Interviewer: The target is ribosome maturation factor RimM from Actinomycetes, possibly a single domain of it: MFIVDTADLPTIDDPDEFYDHELEGMRVITVDGTAVGVVREVLHTAAGELLSVKADPDGREVLVPFVSAIVTSVSRETSTVCIDPPDGLLNLDQV

The starting binder is a nanobody, numbered sequentially rather than by an antibody scheme: DVQLQASGGGSVQAGGSLRLSCVASQNVDSFIAIGWYRQVPGSQRERVALILLGLPLYAGSVEGRFTISRDNAKNSIYLQMNNLKPEDSAVYYCRAIKDSDYWGQGTQVTVSS

Predicted starting complex, target first:
Amino acid sequence: MFIVDTADLPTIDDPDEFYDHELEGMRVITVDGTAVGVVREVLHTAAGELLSVKADPDGREVLVPFVSAIVTSVSRETSTVCIDPPDGLLNLDQV
Amino acid sequence: DVQLQASGGGSVQAGGSLRLSCVASQNVDSFIAIGWYRQVPGSQRERVALILLGLPLYAGSVEGRFTISRDNAKNSIYLQMNNLKPEDSAVYYCRAIKDSDYWGQGTQVTVSS
């Protein structure tokens, strides 16, 4: 089998790779470096997992799908989730 | 390119029911999110009901009265609105998120006391 350096190659399409408690408390940032907030909870749905993020600075809930189309990296070492969300995803309450 | 066509608005008396329909140009399950927003003049569009990765999210003011549903065979979502109140009067918009943010044309709902 091929040897893969997993330190920099998280599998986003495999939600079972991360336990809820590993994700809880991680900081969420966008690919351009903008801070979004901190993961408070992982919600489990029929279609996958959602990160419930307490947003900076207003503390409102932002729901982020834990899928490879959105989550570009997850680092246990820095406790950081990096996301590249489509327009509108981070503001689902009001537009 | 995503096209969304909303319909089903109208006028009803308070306590009445309406069902909104939104037909998408592609399978509903292909969207990260799809659902309903509403707007009264002078306000932002507010979430009414949204399916996010299969999880229905309702505004607190409509929970228990409104139900979002989908029919993948018809590329459609629906909003069943029961026990309508004058406060529910608004233009209702269908929204979908995939690679971008897409909106349909509005449909007017008017609830008379």

Where do they meet?

Designer: The nanobody's CDR2 covers target strand residues including Thr45, Leu50, Leu63 and Pro65. CDR1 reaches the target's Ile70 and Pro86, CDR3 lies along its Pro86 to Gly88, and the framework holds its tail, Leu92 to Val95. All structures and outcomes here are computed predictions, with nothing measured experimentally.

Interviewer: The first candidate is S100R, in CDR3, where the serine grazes target Pro86 and Asp87. What happens?

Designer: It ranks about the same, so the starting design stays. Arginine only brushes Pro86 and forms no salt bridge with Asp87.

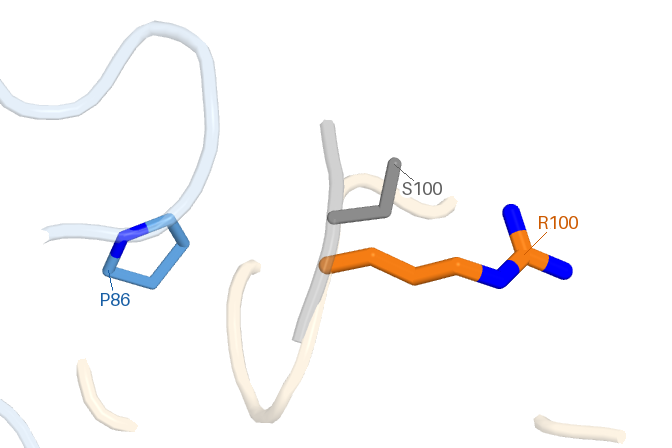
S100R near target Pro86, with the old side chain gray, the new one orange and the target blue. In every panel, a dashed line is a polar contact in that particular model; the text goes by what most predictions agree on, which may be fewer bonds.

Interviewer: What about L53I+L55Q+S100M+D101K? In CDR2, Leu53 touches target Leu50, Pro65 and Val67 and bonds through its backbone to Thr45, while Leu55 meets Thr45 and Leu50. Asp101 rests against target Asp87, near Ser100.

Designer: That is predicted to bind far worse. No reliable pose emerges, so the blame cannot be assigned.

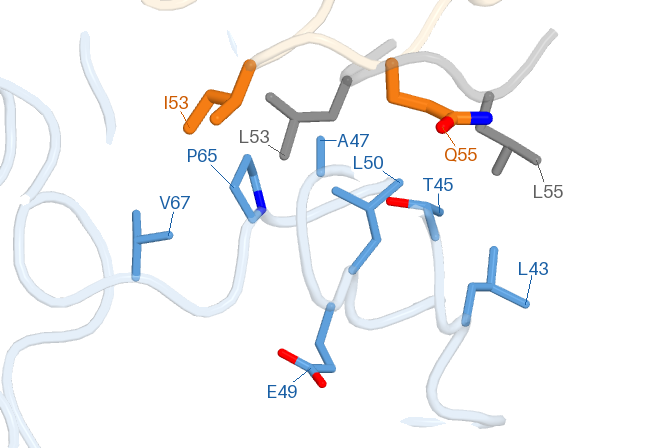
L53I and L55Q near target Thr45, Leu50, Pro65 and Val67.

Interviewer: And L53Y alone, replacing that leucine over target Leu50, Pro65 and Val67?

Designer: The modelled interaction gets stronger, making this the best design so far. Tyrosine keeps the old contacts, extends over target Ala47, Gly48 and Glu49, and adds a hydrogen bond to Ala47's backbone, though binder Leu55 loses Thr45. A broad ring with a polar tip seems to suit hydrophobic surface bordered by exposed backbone.

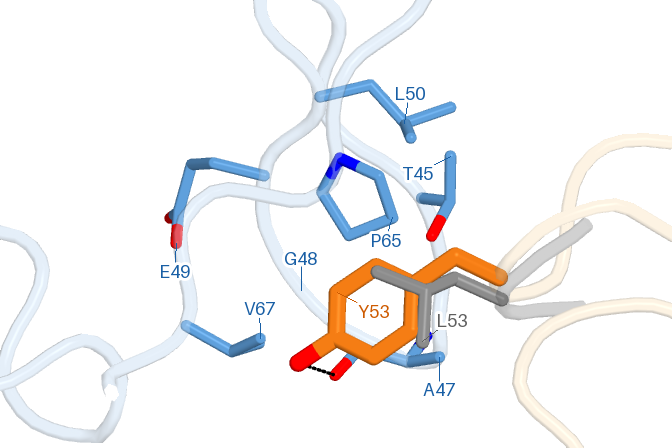
L53Y with target Thr45, Ala47 to Leu50, Pro65 and Val67.

Interviewer: I32L+Y53L+I97G+S100R reverses that mutation. It also changes Ile32, against target Ile70 and Pro86, Ile97, against Pro86 and Gly88, and the now unengaged Ser100.

Designer: It underperforms badly in silico. Leu53 lacks the Ala47 bond, Leu32 keeps only Ile70, and neither Gly97 nor Arg100 holds the target. Binder Tyr37 and Leu52 also lose their packing with target Leu92. Several hydrophobic contacts probably loosen together.

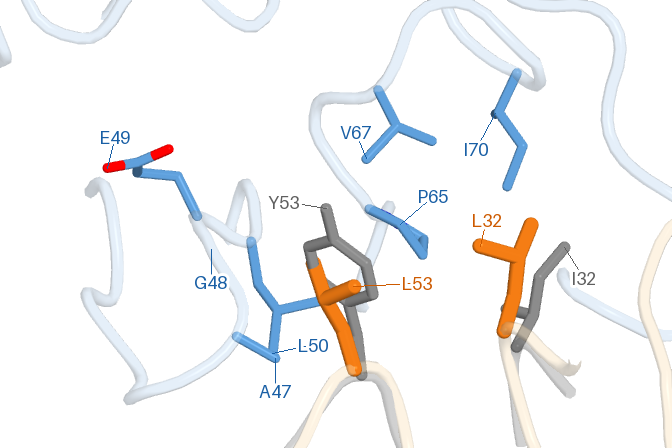
Y53L and I32L near target Ala47, Leu50, Pro65 and Ile70.

Interviewer: How does D99S fare? This CDR3 aspartate only skims target Pro86.

Designer: The ranking is essentially unchanged, and it is not kept. Serine skims Pro86 too. Binder Ile32 loses Pro86 and Ile97 loses Gly88, at no evident cost.

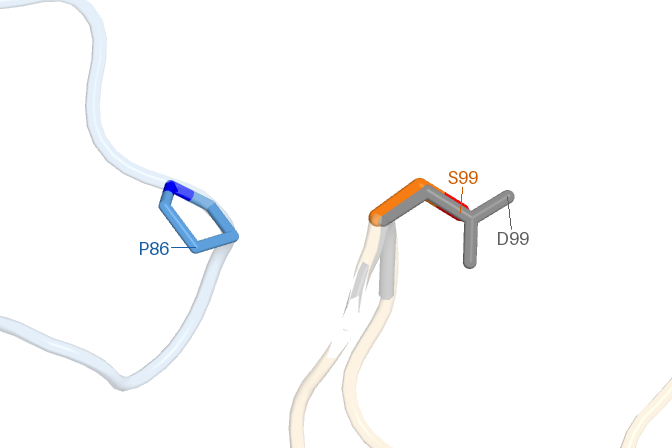
D99S beside target Pro86.

Interviewer: Take Y53M+G54Y+L55Y+D99L. Besides Tyr53's patch and Asp99's light contact, Gly54 brushes target Thr45 and Ala47, and Leu55 touches target Leu50.

Designer: This ranks worse. Tyr54 reaches target Ala47 and Tyr55 adds Leu43 and Thr45, but Met53 retains only Pro65, and Leu99 stays peripheral. The gains may not repay the lost ring and hydrogen bonds at 53.

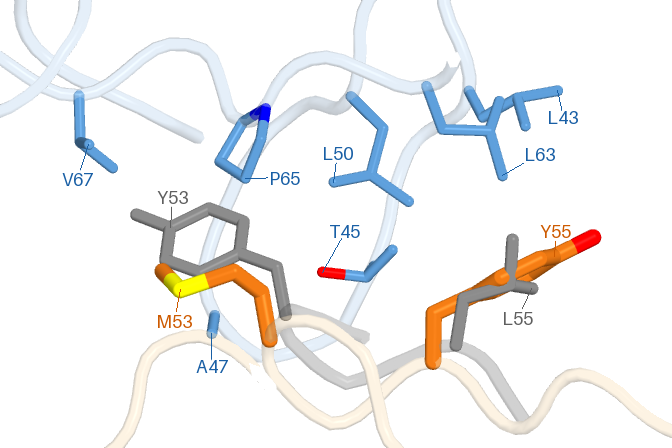
Y53M and L55Y near target Leu43, Thr45, Leu50 and Pro65.

Interviewer: I32V+Y53K+R95D+D99F changes Ile32, Tyr53 and Asp99 again, plus CDR3's Arg95, which lightly touches target Gly88, Asn91, Leu92 and Val95.

Designer: Predicted binding is far worse, with no dependable placement of the nanobody. Lysine on a hydrophobic patch and aspartate near an acidic tail are both plausible causes, but neither is isolated.

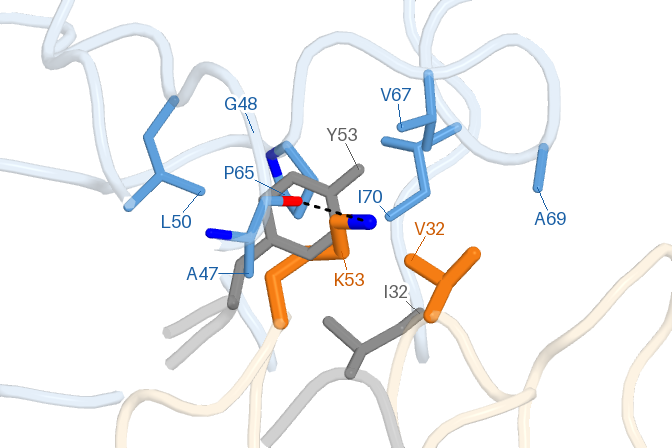
Y53K and I32V near target Leu50, Pro65, Val67 and Ile70.

Interviewer: What does D101T do? At this point the aspartate just grazes target Asp87 and Gly88.

Designer: It outperforms the best design so far in silico and replaces it. Threonine hydrogen-bonds to Asp87's backbone, although binder Ile97 loses Gly88. The likely benefit is a neutral hydrogen-bond donor where two negative charges were neighbours.

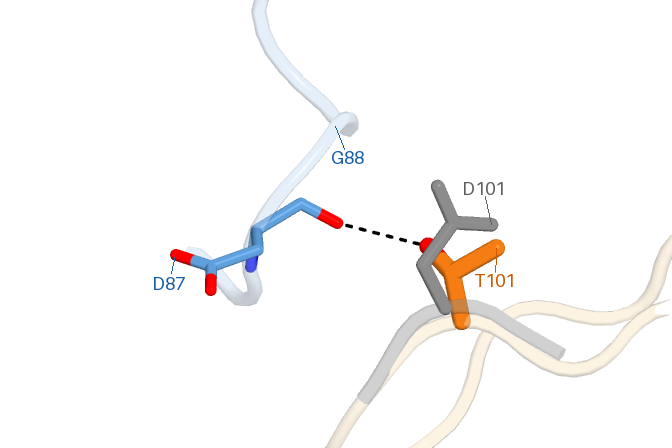
D101T with target Asp87 and Gly88.

Interviewer: And D29F, at a CDR1 position with no lasting target contact?

Designer: The modelled interaction holds level, so Asp29 stays. Phenylalanine finds no partner either.

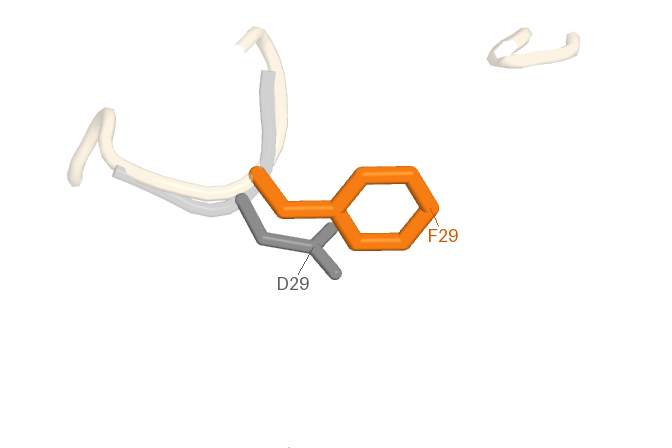
D29F, with no target residue close enough to draw.

Interviewer: R95L replaces the arginine that skims target Gly88, Leu92 and Val95. What follows?

Designer: The modelled interaction gets weaker. Leucine makes no stable contact, binder Arg45 loses its backbone bond to target Val95, and binder Arg47 loses its salt bridge to Asp93. Arg95 may help position the acidic tail despite hardly touching it.

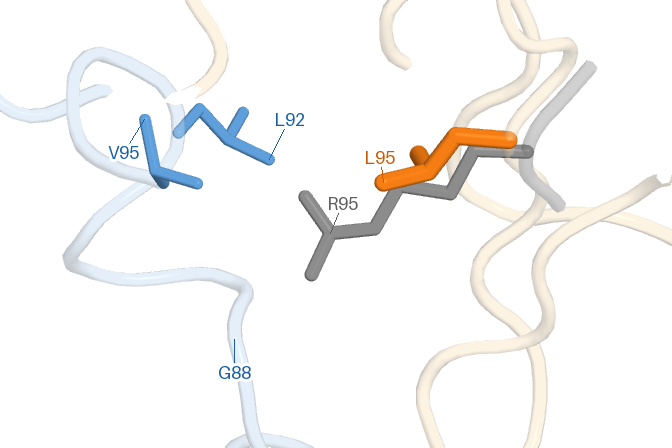
R95L near target Gly88, Leu92 and Val95.

Interviewer: What about D99S with Thr101 now in place? Asp99 still brushes target Pro86.

Designer: Again it ranks about the same and is left out. Serine grazes Pro86 and Asp87, suggesting an edge position with little at stake.

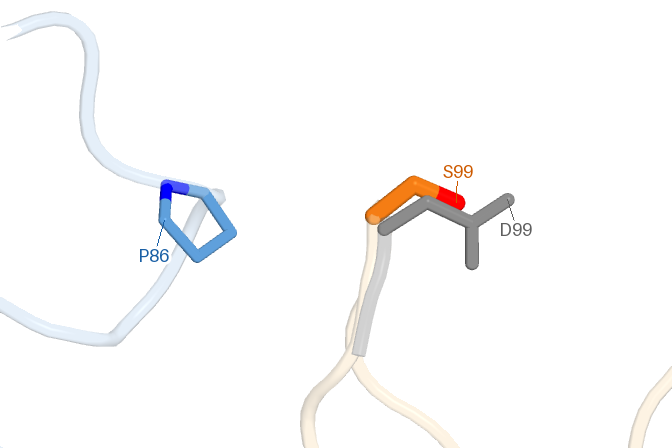
D99S next to target Pro86.

Interviewer: Consider I32M+L50V+L52D+Y53W. Alongside Ile32 and Tyr53, it changes the binder's Leu50, against target Leu92, and its Leu52, against target Leu50, Leu63 and Leu92.

Designer: It ranks far worse. Met32 gains target Leu89, but Val50 hardly reaches Leu92, and Trp53 lacks the Ala47 hydrogen bond. Asp52 loses target Leu50 and puts a charge against Leu63 and Leu92, which is probably costly, though these mutations come together.

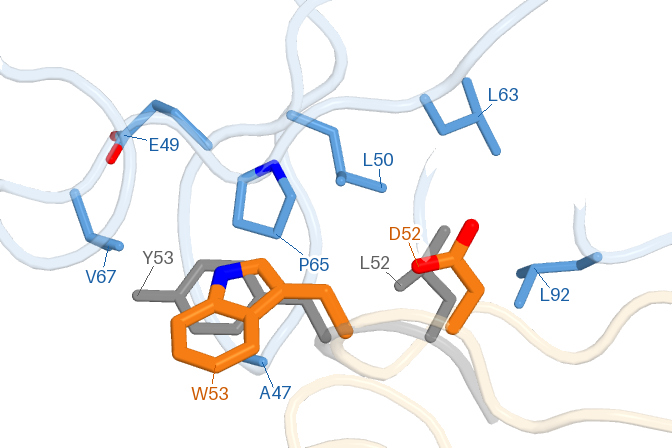
Y53W and L52D near target Ala47, Leu50, Leu63 and Leu92.

Interviewer: I32L+Y53Q+K98R+D99N revisits Ile32 and Tyr53, with Lys98 and Asp99, which both graze target Pro86.

Designer: That is predicted to bind worse. Leu32, Arg98 and Asn99 preserve their predecessors' contacts, while Gln53 keeps only target Pro65 and the backbone bond to Thr45. The lost ring is the likeliest explanation.

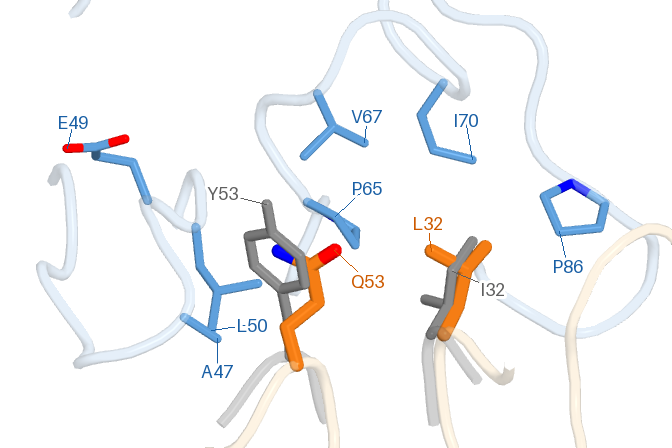
Y53Q and I32L near target Leu50, Pro65, Ile70 and Pro86.

Interviewer: And L55Y by itself, where the leucine touches target Leu50?

Designer: It underperforms in silico. Tyrosine keeps Leu50 and adds target Leu43, Thr45 and Leu63, so the contacts don't explain the result.

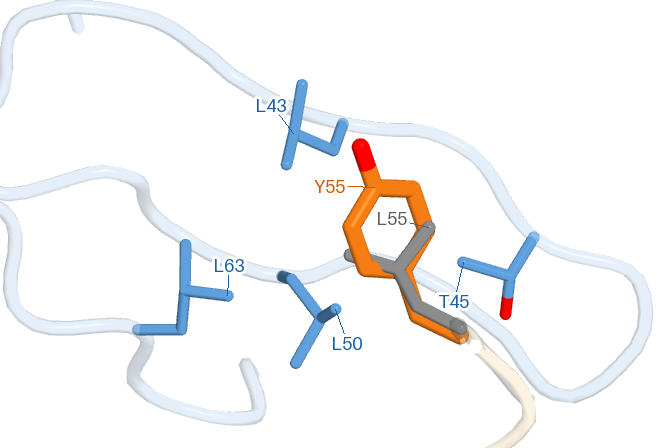
L55Y with target Leu43, Thr45, Leu50 and Leu63.

Interviewer: G54D puts a side chain on the glycine that brushes target Thr45 and Ala47. How does it do?

Designer: The modelled interaction weakens. Aspartate bonds to Ala47's backbone, but binder Tyr53 loses its bonds to Thr45 and Ala47, and Ile32 loses target Ile70. Glycine probably gives the loop the room or shape that seats Tyr53.

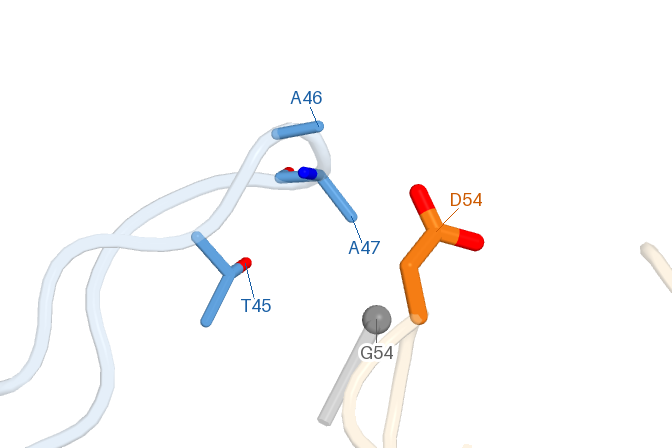
G54D beside target Thr45, Ala46 and Ala47.

Interviewer: What of I32P+L55M+R95L+T101R? The old residues meet target Ile70 and Pro86, Leu50, the tail, and Asp87's backbone, respectively.

Designer: It ranks far worse, and the pose shifts. Met55 spreads across the target's Thr45 to Pro65 patch, and Arg101 bonds to the backbone of Gly88 and Asn91. But Pro32 and Leu95 are disengaged, and the framework loses its backbone bonds to target Asp93 and Val95. That loosened tail, echoing R95L alone, probably contributes.

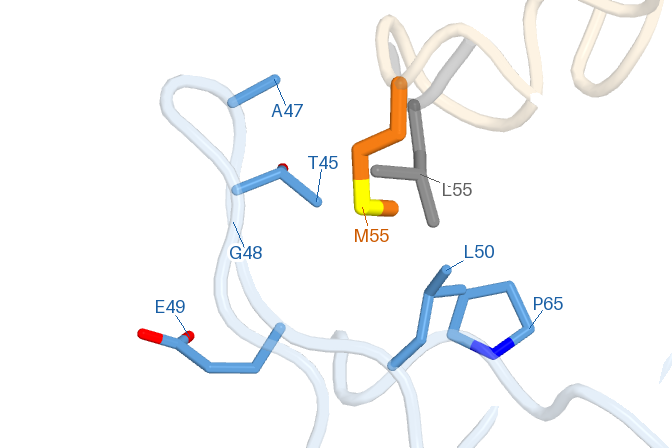
L55M near target Thr45, Ala47, Leu50 and Pro65, with the old binder laid onto the new pose.

Interviewer: Y53R alone replaces the ring spanning target Ala47 to Leu50, Pro65 and Val67. What happens?

Designer: Predicted binding gets worse. Arginine still bonds to Ala47 but loses Gly48, Glu49, Val67 and the Thr45 bond, and binder Ile32 loses target Ile70. Reach and hydrogen bonding apparently cannot replace the ring's fit.

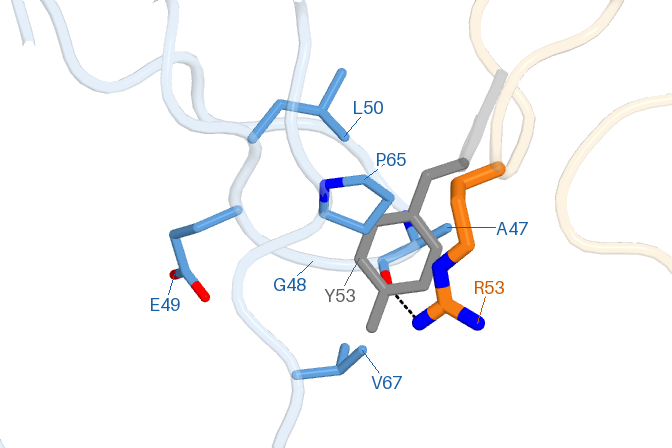
Y53R with target Ala47 to Leu50, Pro65 and Val67.

Interviewer: And L52A, trimming the leucine that meets target Leu50, Leu63 and Leu92?

Designer: It underperforms severely in silico, with no trustworthy pose. Leu52 links the target's strands to its tail, and alanine presumably leaves a hole in that hydrophobic cluster.

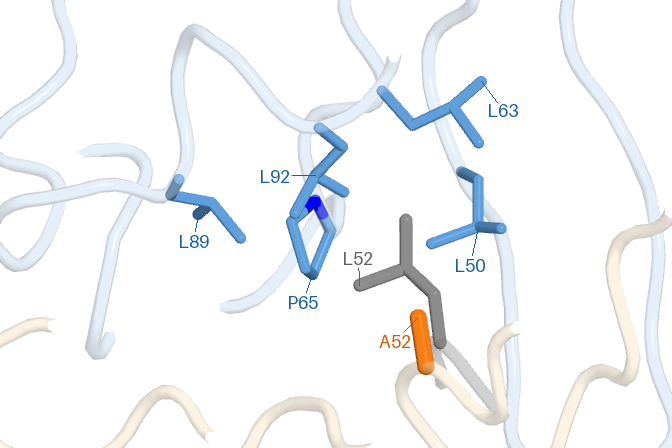
L52A among target Leu50, Leu63, Pro65, Leu89 and Leu92.

Interviewer: How about I97M+D99S+S100R+T101N? Ile97 rests on target Pro86, Asp99 grazes it, Ser100 is unengaged, and Thr101 bonds to target Asp87's backbone.

Designer: It ranks better and becomes the best design so far. Met97 keeps Pro86 and reaches target Leu89, Asn101 preserves the Asp87 bond, Ser99 stays marginal and Arg100 has no stable partner. Methionine's reach may help, as may a more positive loop near an acidic target, but no mutation can take sole credit.

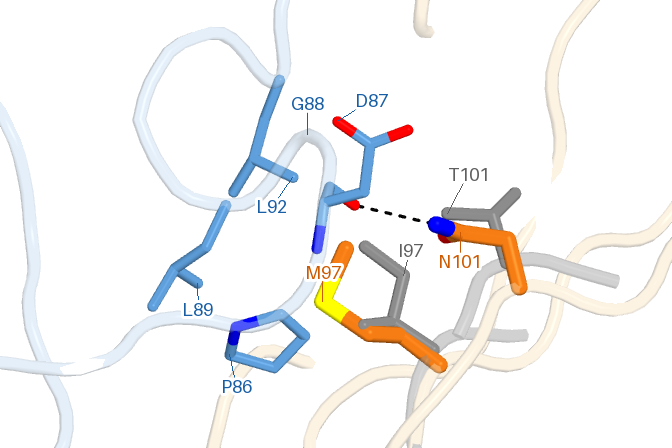
I97M and T101N with target Pro86 to Leu89 and Leu92.

Interviewer: Which design is best overall?

Designer: That one, L53Y+I97M+D99S+S100R+D101N relative to the start. It is predicted to bind far better than the starting nanobody, with a confidently modelled interface: DVQLQASGGGSVQAGGSLRLSCVASQNVDSFIAIGWYRQVPGSQRERVALILYGLPLYAGSVEGRFTISRDNAKNSIYLQMNNLKPEDSAVYYCRAMKSRNYWGQGTQVTVSS

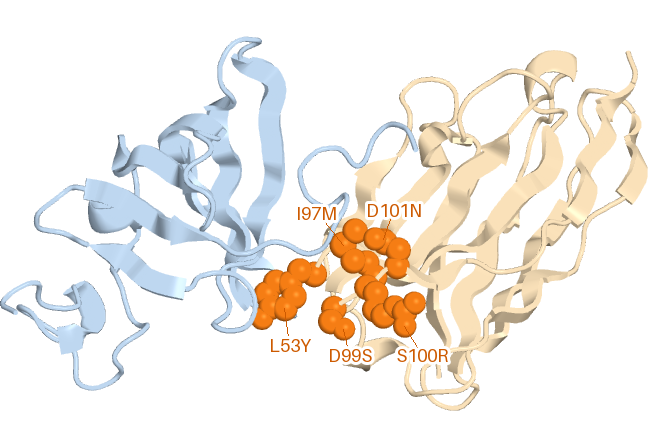
The final complex, with the target pale blue, the binder pale orange and side chains that differ from the start as orange spheres.

Interviewer: So what does this target want from a binder?

Designer: The predictions favor a hydrophobic centre, with binder Leu52 against target Leu50, Leu63 and Leu92, flanked by the binder's Leu50, Leu55 and Leu57. They favor tyrosine at 53, covering Pro65 and Val67 while bonding to Thr45 and Ala47, with glycine beside it. Binder Tyr37, Gln44, Arg45, Arg47 and Trp103 hold the target's tail, apparently helped by Arg95. Near the target's Ile70 and Pro86 loops, the favored design has hydrophobic residues at 32 and 97 and a neutral hydrogen-bond donor at 101. Positions 29, 99 and 100 look more tolerant.

The predictions argue against shrinking Leu52, replacing Tyr53 or Arg95, putting tyrosine at 55, or placing aspartate at 54 or 101. Extra contacts are no guarantee of better predicted binding, especially when they displace existing hydrogen bonds.